Designing a minibinder against a DUF4145 domain-containing protein

An isoleucine on a target loop, close to an aspartate and a nonpolar patch of helix, marks this site on a DUF4145 domain-containing protein from Bacteroidota. A 71-residue minibinder meets it with three strands, a loop and a helix. Nothing here is measured in a lab: the structures are computed, and each effect is judged from a prediction of the interface.

Target sequence: MKELETFIEKVEDFDQLPSSKQIDLFAYFLLIKEKKDGFIAKDILDCFFSSHLPPYSNIPSYLSSRSKGKGKKFIKKNSNRYYLERTFKQSLDEQIGAPALPSEVHSNFFPIELFDNTRGYLKTIANQSLASYNIGIYDGCSVLTRKLIEILIIECFERHGNESLIKREDGNFYFLSDLIAEFLKEPAWNVGRNAKTSLPKIKNIGDKSAHNRRYIARKNDLDDIKDDVRIVIEELIHLVDYENWRK

Starting binder: GVEELFREMASNEYVALGLRFSKGPYAMLIFEFKNGSVNSFIFNRKSLSLEAKMRKALEEFQRTVREIEAQ

Predicted structure:
Amino acid sequence: MKELETFIEKVEDFDQLPSSKQIDLFAYFLLIKEKKDGFIAKDILDCFFSSHLPPYSNIPSYLSSRSKGKGKKFIKKNSNRYYLERTFKQSLDEQIGAPALPSEVHSNFFPIELFDNTRGYLKTIANQSLASYNIGIYDGCSVLTRKLIEILIIECFERHGNESLIKREDGNFYFLSDLIAEFLKEPAWNVGRNAKTSLPKIKNIGDKSAHNRRYIARKNDLDDIKDDVRIVIEELIHLVDYENWRK
Amino acid sequence: GVEELFREMASNEYVALGLRFSKGPYAMLIFEFKNGSVNSFIFNRKSLSLEAKMRKALEEFQRTVREIEAQ
Repeated sequence: MKELETFIEKVEDFDQLPSSKQIDLFAYFLLIKEKKDGFIAKDILDCFFSSHLPPYSNIPSYLSSRSKGKGKKFIKKNSNRYYLERTFKQSLDEQIGAPALPSEVHSNFFPIELFDNTRGYLKTIANQSLASYNIGIYDGCSVLTRKLIEILIIECFERHGNESLIKREDGNFYFLSDLIAEFLKEPAWNVGRNAKTSLPKIKNIGDKSAHNRRYIARKNDLDDIKDDVRIVIEELIHLVDYENWRK
Repeated sequence: GVEELFREMASNEYVALGLRFSKGPYAMLIFEFKNGSVNSFIFNRKSLSLEAKMRKALEEFQRTVREIEAQ
């Protein structure tokens, strides 16, 4: 049942859901995706077996009890044939229509592909920043992008053996303002004039999103700096040179 | 993930953010901690798996608290 597997894959952690929620989703699949004219308890049982999941012990009782009363999920017709109640179907449409975030997030803010040859932890943070942008949580995008830049600067120093320049006496790395200051001092890295202007802009918006309780970032706040972000990320990744770095 | 976020919440002082909402069904837990680390979790508020994920995260938080108190 290839269509069932495809449907299940759209539901995050389907195997960990309560059996009752699994039944509800199987009912949705049978009626909405397979377009059956009603379903019976055996159809649900077959979905459990096809999915290699332990079936709920009393599917007929669940379907019957949830066909009655206030807040019912199903409409029972002749001979134990069931349909989705209209309001409940709408609720499931909303839940299924908002899928789990993909492993690679594509966005107009910056291309995720910049991180293809970097590290998994960087790509994870980049995906989260882009996902935040795409869903309109611009404060999340600005804070996570600031964190990306912070990590990339630290890795520039580590890659080239200069990390002692950015560590405090307790062994912890400098905070971002001092990281930027030290990064811009390095003549060997031929840091462009644009990075000198761009890094403070990126930090400032991230700082406001993180620390100013009255600031709520808007799309334009991020779009105004997206070229700065893209160029800085490209330059930093190039400078680290992950492809030739065995960490 | 959300378990790592809750583990860090149990062991580190946070300084910023918390919970943000989109116009759609999505929300984001995001925390900046005093040590400079940032952890986040984006989720669909209408997700059928949300309760299970949050229960696991709370268990991880409680486990971490107990480990710290046993030191």

Each design makes one substitution in the reference, the best binder so far.

1. What does F to Y at position 21 do? In the starting binder, this first-strand phenylalanine only grazes target I137. Result: The design is expected to be a weaker binder, and no reliable complex emerges. The added hydroxyl may be unwelcome at a position that prefers a nonpolar side chain.

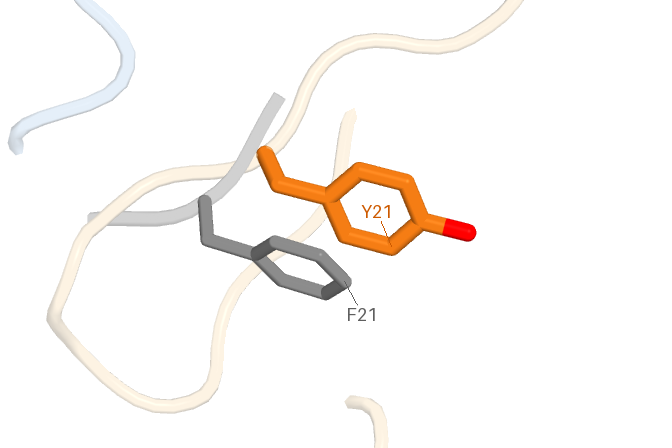
F to Y at position 21, with the old side chain gray and the new one orange; target residues, blue in these close-ups, are too distant to appear. Throughout, dashed lines are the polar contacts of just the one model drawn; a bond that most other predictions lack is treated as absent in the text.

2. How does A to R at position 52 fare? This alanine, in the binder's second helix, brushes target Q16. Result: The substitution is predicted to strengthen binding, and this design becomes the reference. Arginine lies against target D13 and Q16, forming a salt bridge with the first and a hydrogen bond with the second. Its reach and positive charge probably explain the gain. Elsewhere, binder Y26, S40 and N44 add contacts, while binder S49 loses a hydrogen bond to the target E12 backbone.

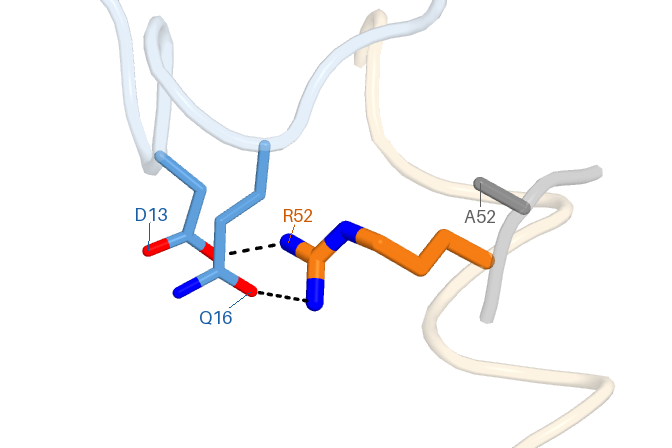
A to R at position 52, with target D13 and Q16.

3. What follows from E to R at position 59? The glutamate sits farther along that helix and has no steady partner on the target. Result: Reversing the charge is predicted to be strongly deleterious, leaving the binder's placement uncertain. Interface contacts do not explain this.

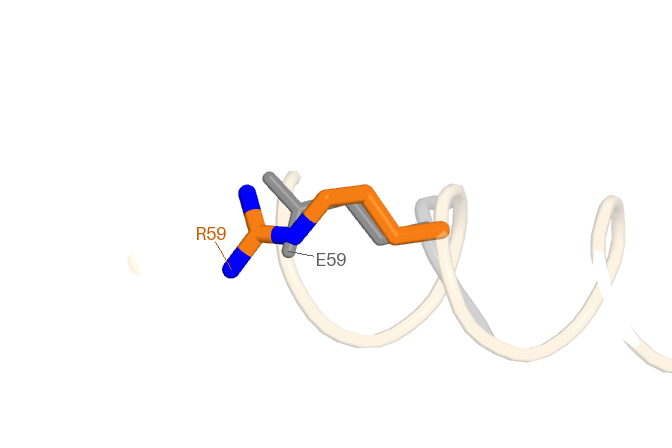
E to R at position 59, with no target residue close enough to draw.

4. What is the effect of K to N at position 23? This first-strand lysine makes no consistent contact with the target. Result: A much weaker binder is expected, with no dependable pose. No lost contact accounts for it, though asparagine may suit the strand less well.

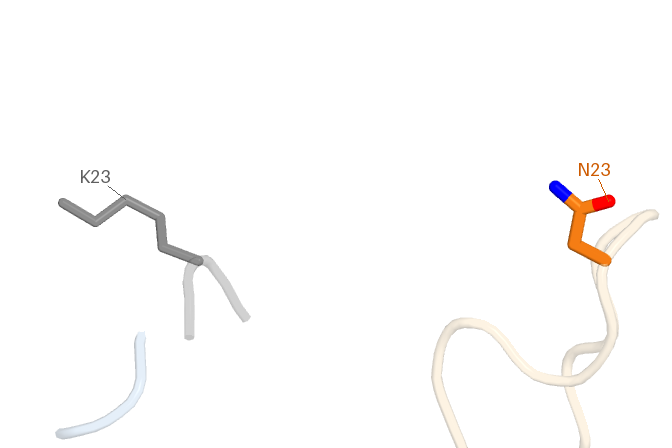
K to N at position 23, overlaid on the earlier pose, with no target residue in range.

5. How does S to A at position 49 compare? In the reference, this loop serine lightly touches target E12, D13 and L17. Result: The substitution is predicted to weaken binding sharply, and the complex is no longer modelled with confidence. The missing hydroxyl may help shape the loop or bond intermittently to the target E12 backbone, as it does in the starting design.

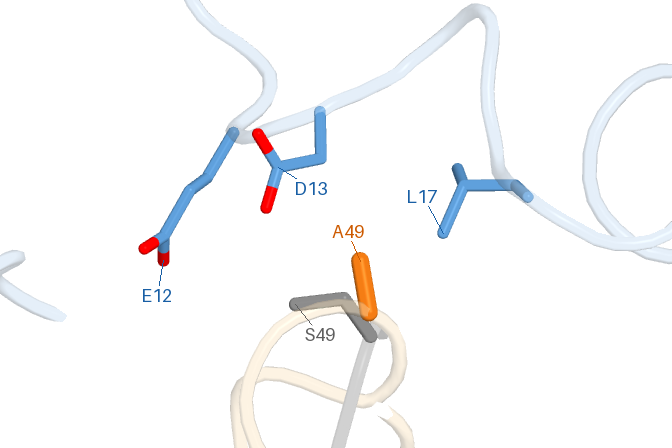
S to A at position 49, overlaid on the earlier pose, with target E12, D13 and L17.

6. What happens with L to Y at position 19? The leucine belongs to the first strand and holds no steady target contact. Result: This design is expected to be a far weaker binder and finds no convincing pose. The contacts offer no explanation, but a larger, more polar ring could disturb the strand's packing.

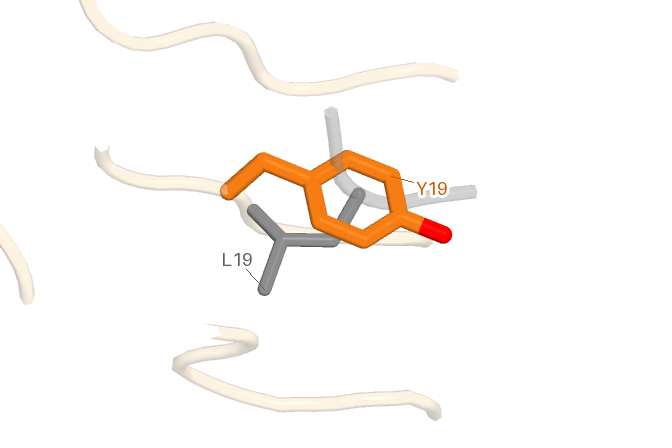
L to Y at position 19, overlaid on the earlier pose, with no target residue nearby.

7. What does R to E at position 20 bring? This first-strand arginine rests on target I137 and forms a salt bridge with target D139. Result: The change is predicted to be highly deleterious, with no reliable binding arrangement. Losing the arginine's contacts is a likely cause, and glutamate could also repel the aspartate.

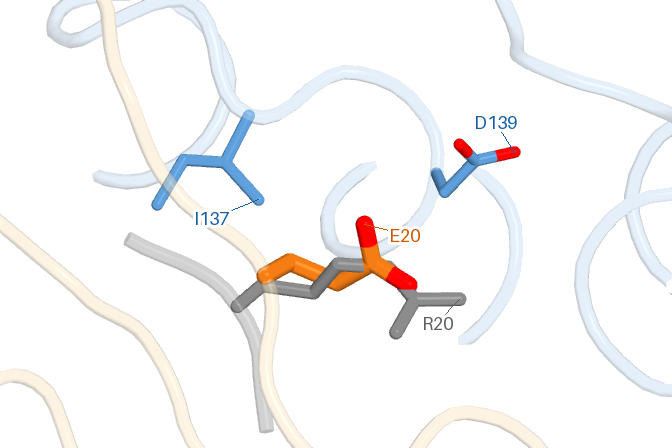
R to E at position 20, with target I137 and D139.

8. And R to L at position 20? The same arginine, with its contacts to target I137 and D139, now gives way to a nonpolar residue. Result: Leucine is predicted to weaken binding greatly and leaves the pose uncertain. Since a neutral replacement also fares poorly, repulsion cannot be the whole story. This reference seems to depend on arginine's length or positive charge.

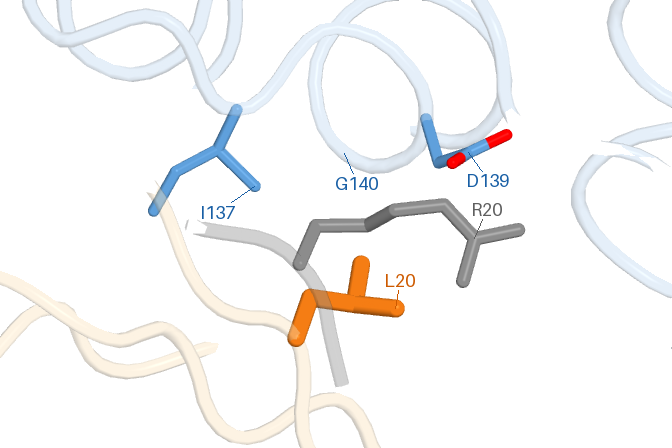
R to L at position 20, with target I137, D139 and G140.

9. How does L to E at position 17 turn out? This first-strand leucine lies against target D139. Result: The prediction is for a much weaker binder, without a trustworthy complex. Glutamate probably trades nonpolar packing for an unfavorable meeting of two negative charges.

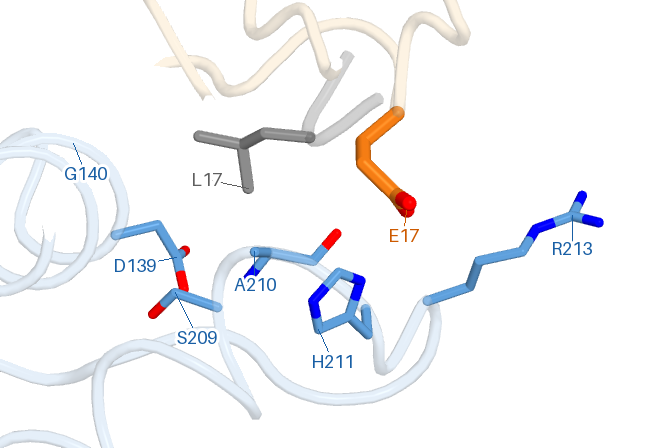
L to E at position 17, with target residues including D139, A210 and H211.

10. What comes of S to E at position 22? The serine, also on the first strand, nestles against target I135 and I137. Result: A strongly deleterious effect is predicted, and the binder cannot be placed with confidence. Two isoleucines likely make poor neighbors for a larger, charged side chain.

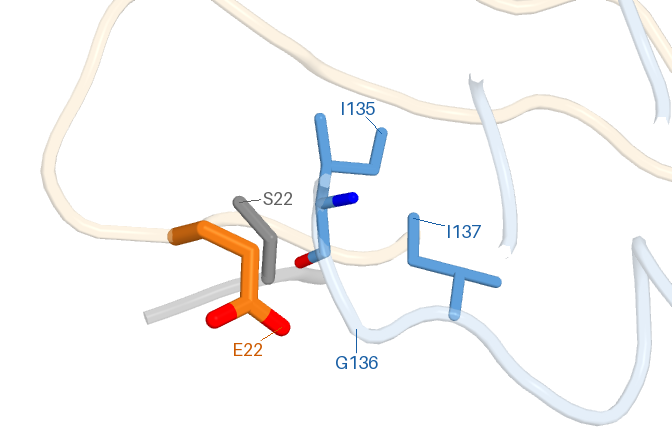
S to E at position 22, overlaid on the earlier pose, with target I135, G136 and I137.

11. What about V to N at position 15? This loop valine makes only glancing contact with target H211. Result: Asparagine is predicted to weaken binding substantially, and no clear pose forms. So light a contact hardly explains the loss; the valine may instead support the binder's own fold.

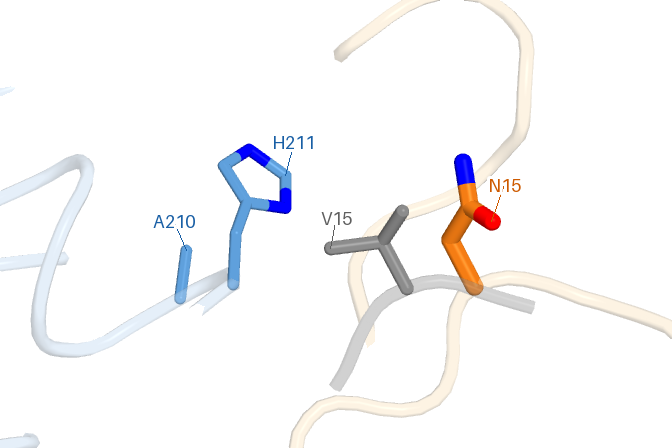
V to N at position 15, with target A210 and H211.

12. What does M to N at position 28 do? From the second strand, methionine packs against target S132, I137, G140 and L144. Result: The design is expected to be a far weaker binder, with its position on the target unresolved. A short, polar amide probably cannot fill the largely nonpolar space that methionine occupies.

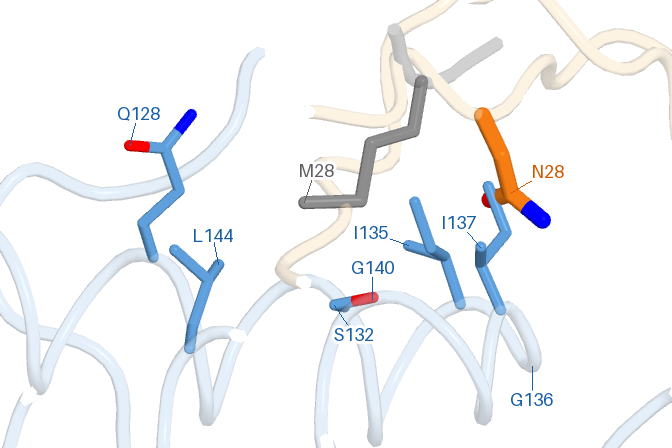
M to N at position 28, overlaid on the earlier pose, with target residues including S132, I137, G140 and L144.

13. How does G to A at position 18 fare? This first-strand glycine has no steady contact with the target. Result: The substitution is predicted to be strongly beneficial, and the design becomes the reference, keeping R52. Alanine makes no steady contact either, but its neighbors shift. Binder L17 now meets target H211, and binder L19 meets target V143 and A210. Binder R20 gives up target I137 and its salt bridge to D139, while binder S22 leaves target I135. Alanine is less flexible than glycine and may settle the strand into a better-packed arrangement.

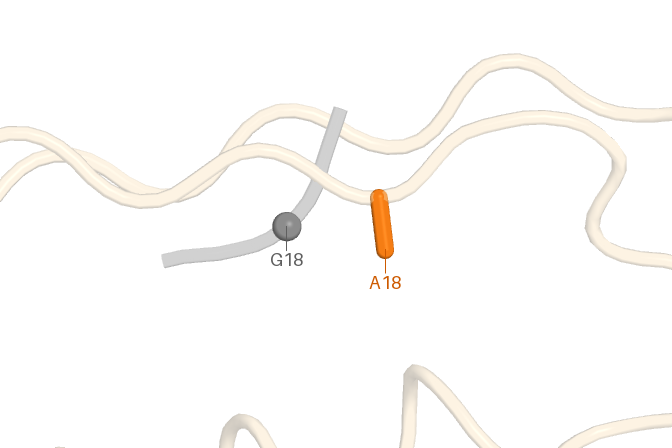
G to A at position 18, with the old binder overlaid on the new pose and no target residue in range.

14. What follows from K to R at position 46? This loop lysine forms a salt bridge with target E94. Result: Although the charge is unchanged, arginine is predicted to weaken binding greatly. It touches target E94 without forming the bridge. Binder L17 and L19 also lose their newly gained contacts, while binder R20 returns to target I137 and D139. The bulkier tip may fit poorly and shift the binder, and the restored R20 bridge apparently does not compensate.

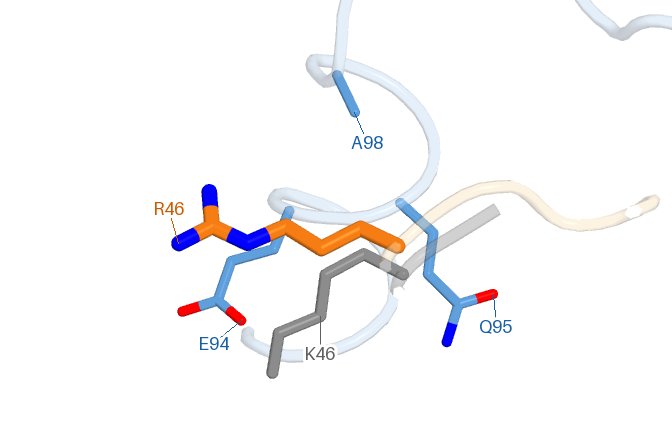
K to R at position 46, with target E94, Q95 and A98.

15. What is the effect of F to N at position 21? In the current reference, the phenylalanine packs against target I137, D139 and G140. Result: A much weaker binder is expected, and no reliable complex appears. Asparagine removes the ring while tyrosine adds a hydroxyl to it, so both outcomes suggest a preference for a large, wholly nonpolar side chain.

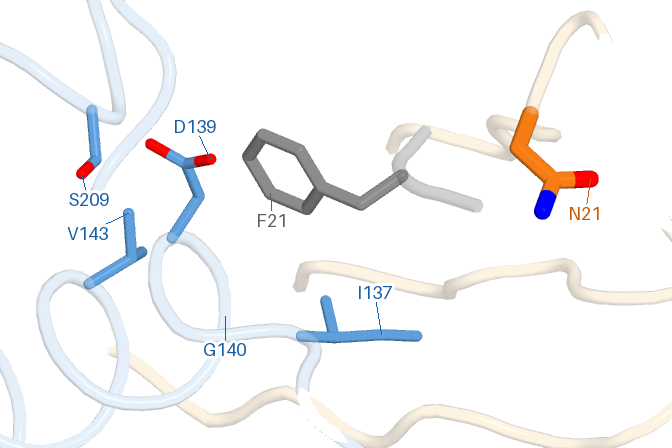
F to N at position 21, overlaid on the earlier pose, with target residues including I137, D139 and G140.

The best design is number 13, which carries A to R at position 52 and G to A at position 18. Its interface is modelled with confidence, and it is expected to be a much stronger binder than the starting design.

Final binder: GVEELFREMASNEYVALALRFSKGPYAMLIFEFKNGSVNSFIFNRKSLSLERKMRKALEEFQRTVREIEAQ

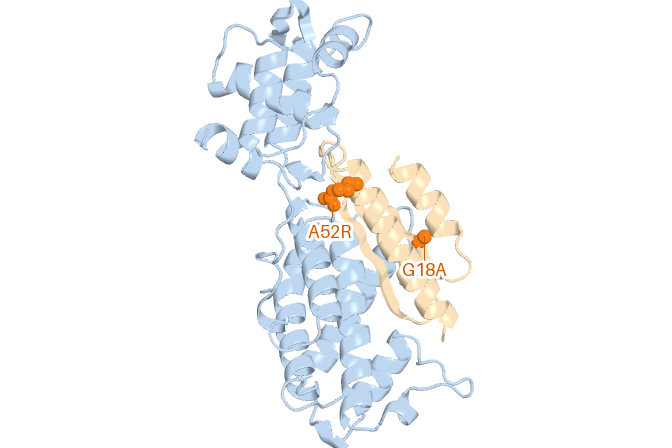
The final complex, with the target pale blue, the binder pale orange and the substituted side chains as orange spheres.

The predictions favor a nonpolar center, with binder F21 and M28 covering target I137 and G140, and binder L17 and L19 reaching target H211, A210 and V143. Alanine at binder position 18 appears to support this arrangement. Binder Y26, I30, V38, I42 and L48 extend the packing, though none is varied here.

At the acidic edge, the predictions favor binder R52 for target D13 and lysine specifically at binder position 46 for target E94. Binder S49 hydrogen-bonds to the target E12 backbone in the final model, and binder K53, also untested, pairs with that residue's charge. Binder R20 is worth keeping, although the best design lacks its salt bridge.

The predictions disfavor glutamate at binder positions 17, 20 and 22, and the more polar replacements tried at 15, 19, 21 and 28. They also favor leaving binder K23 and E59 alone, since residues without steady target contact can still matter.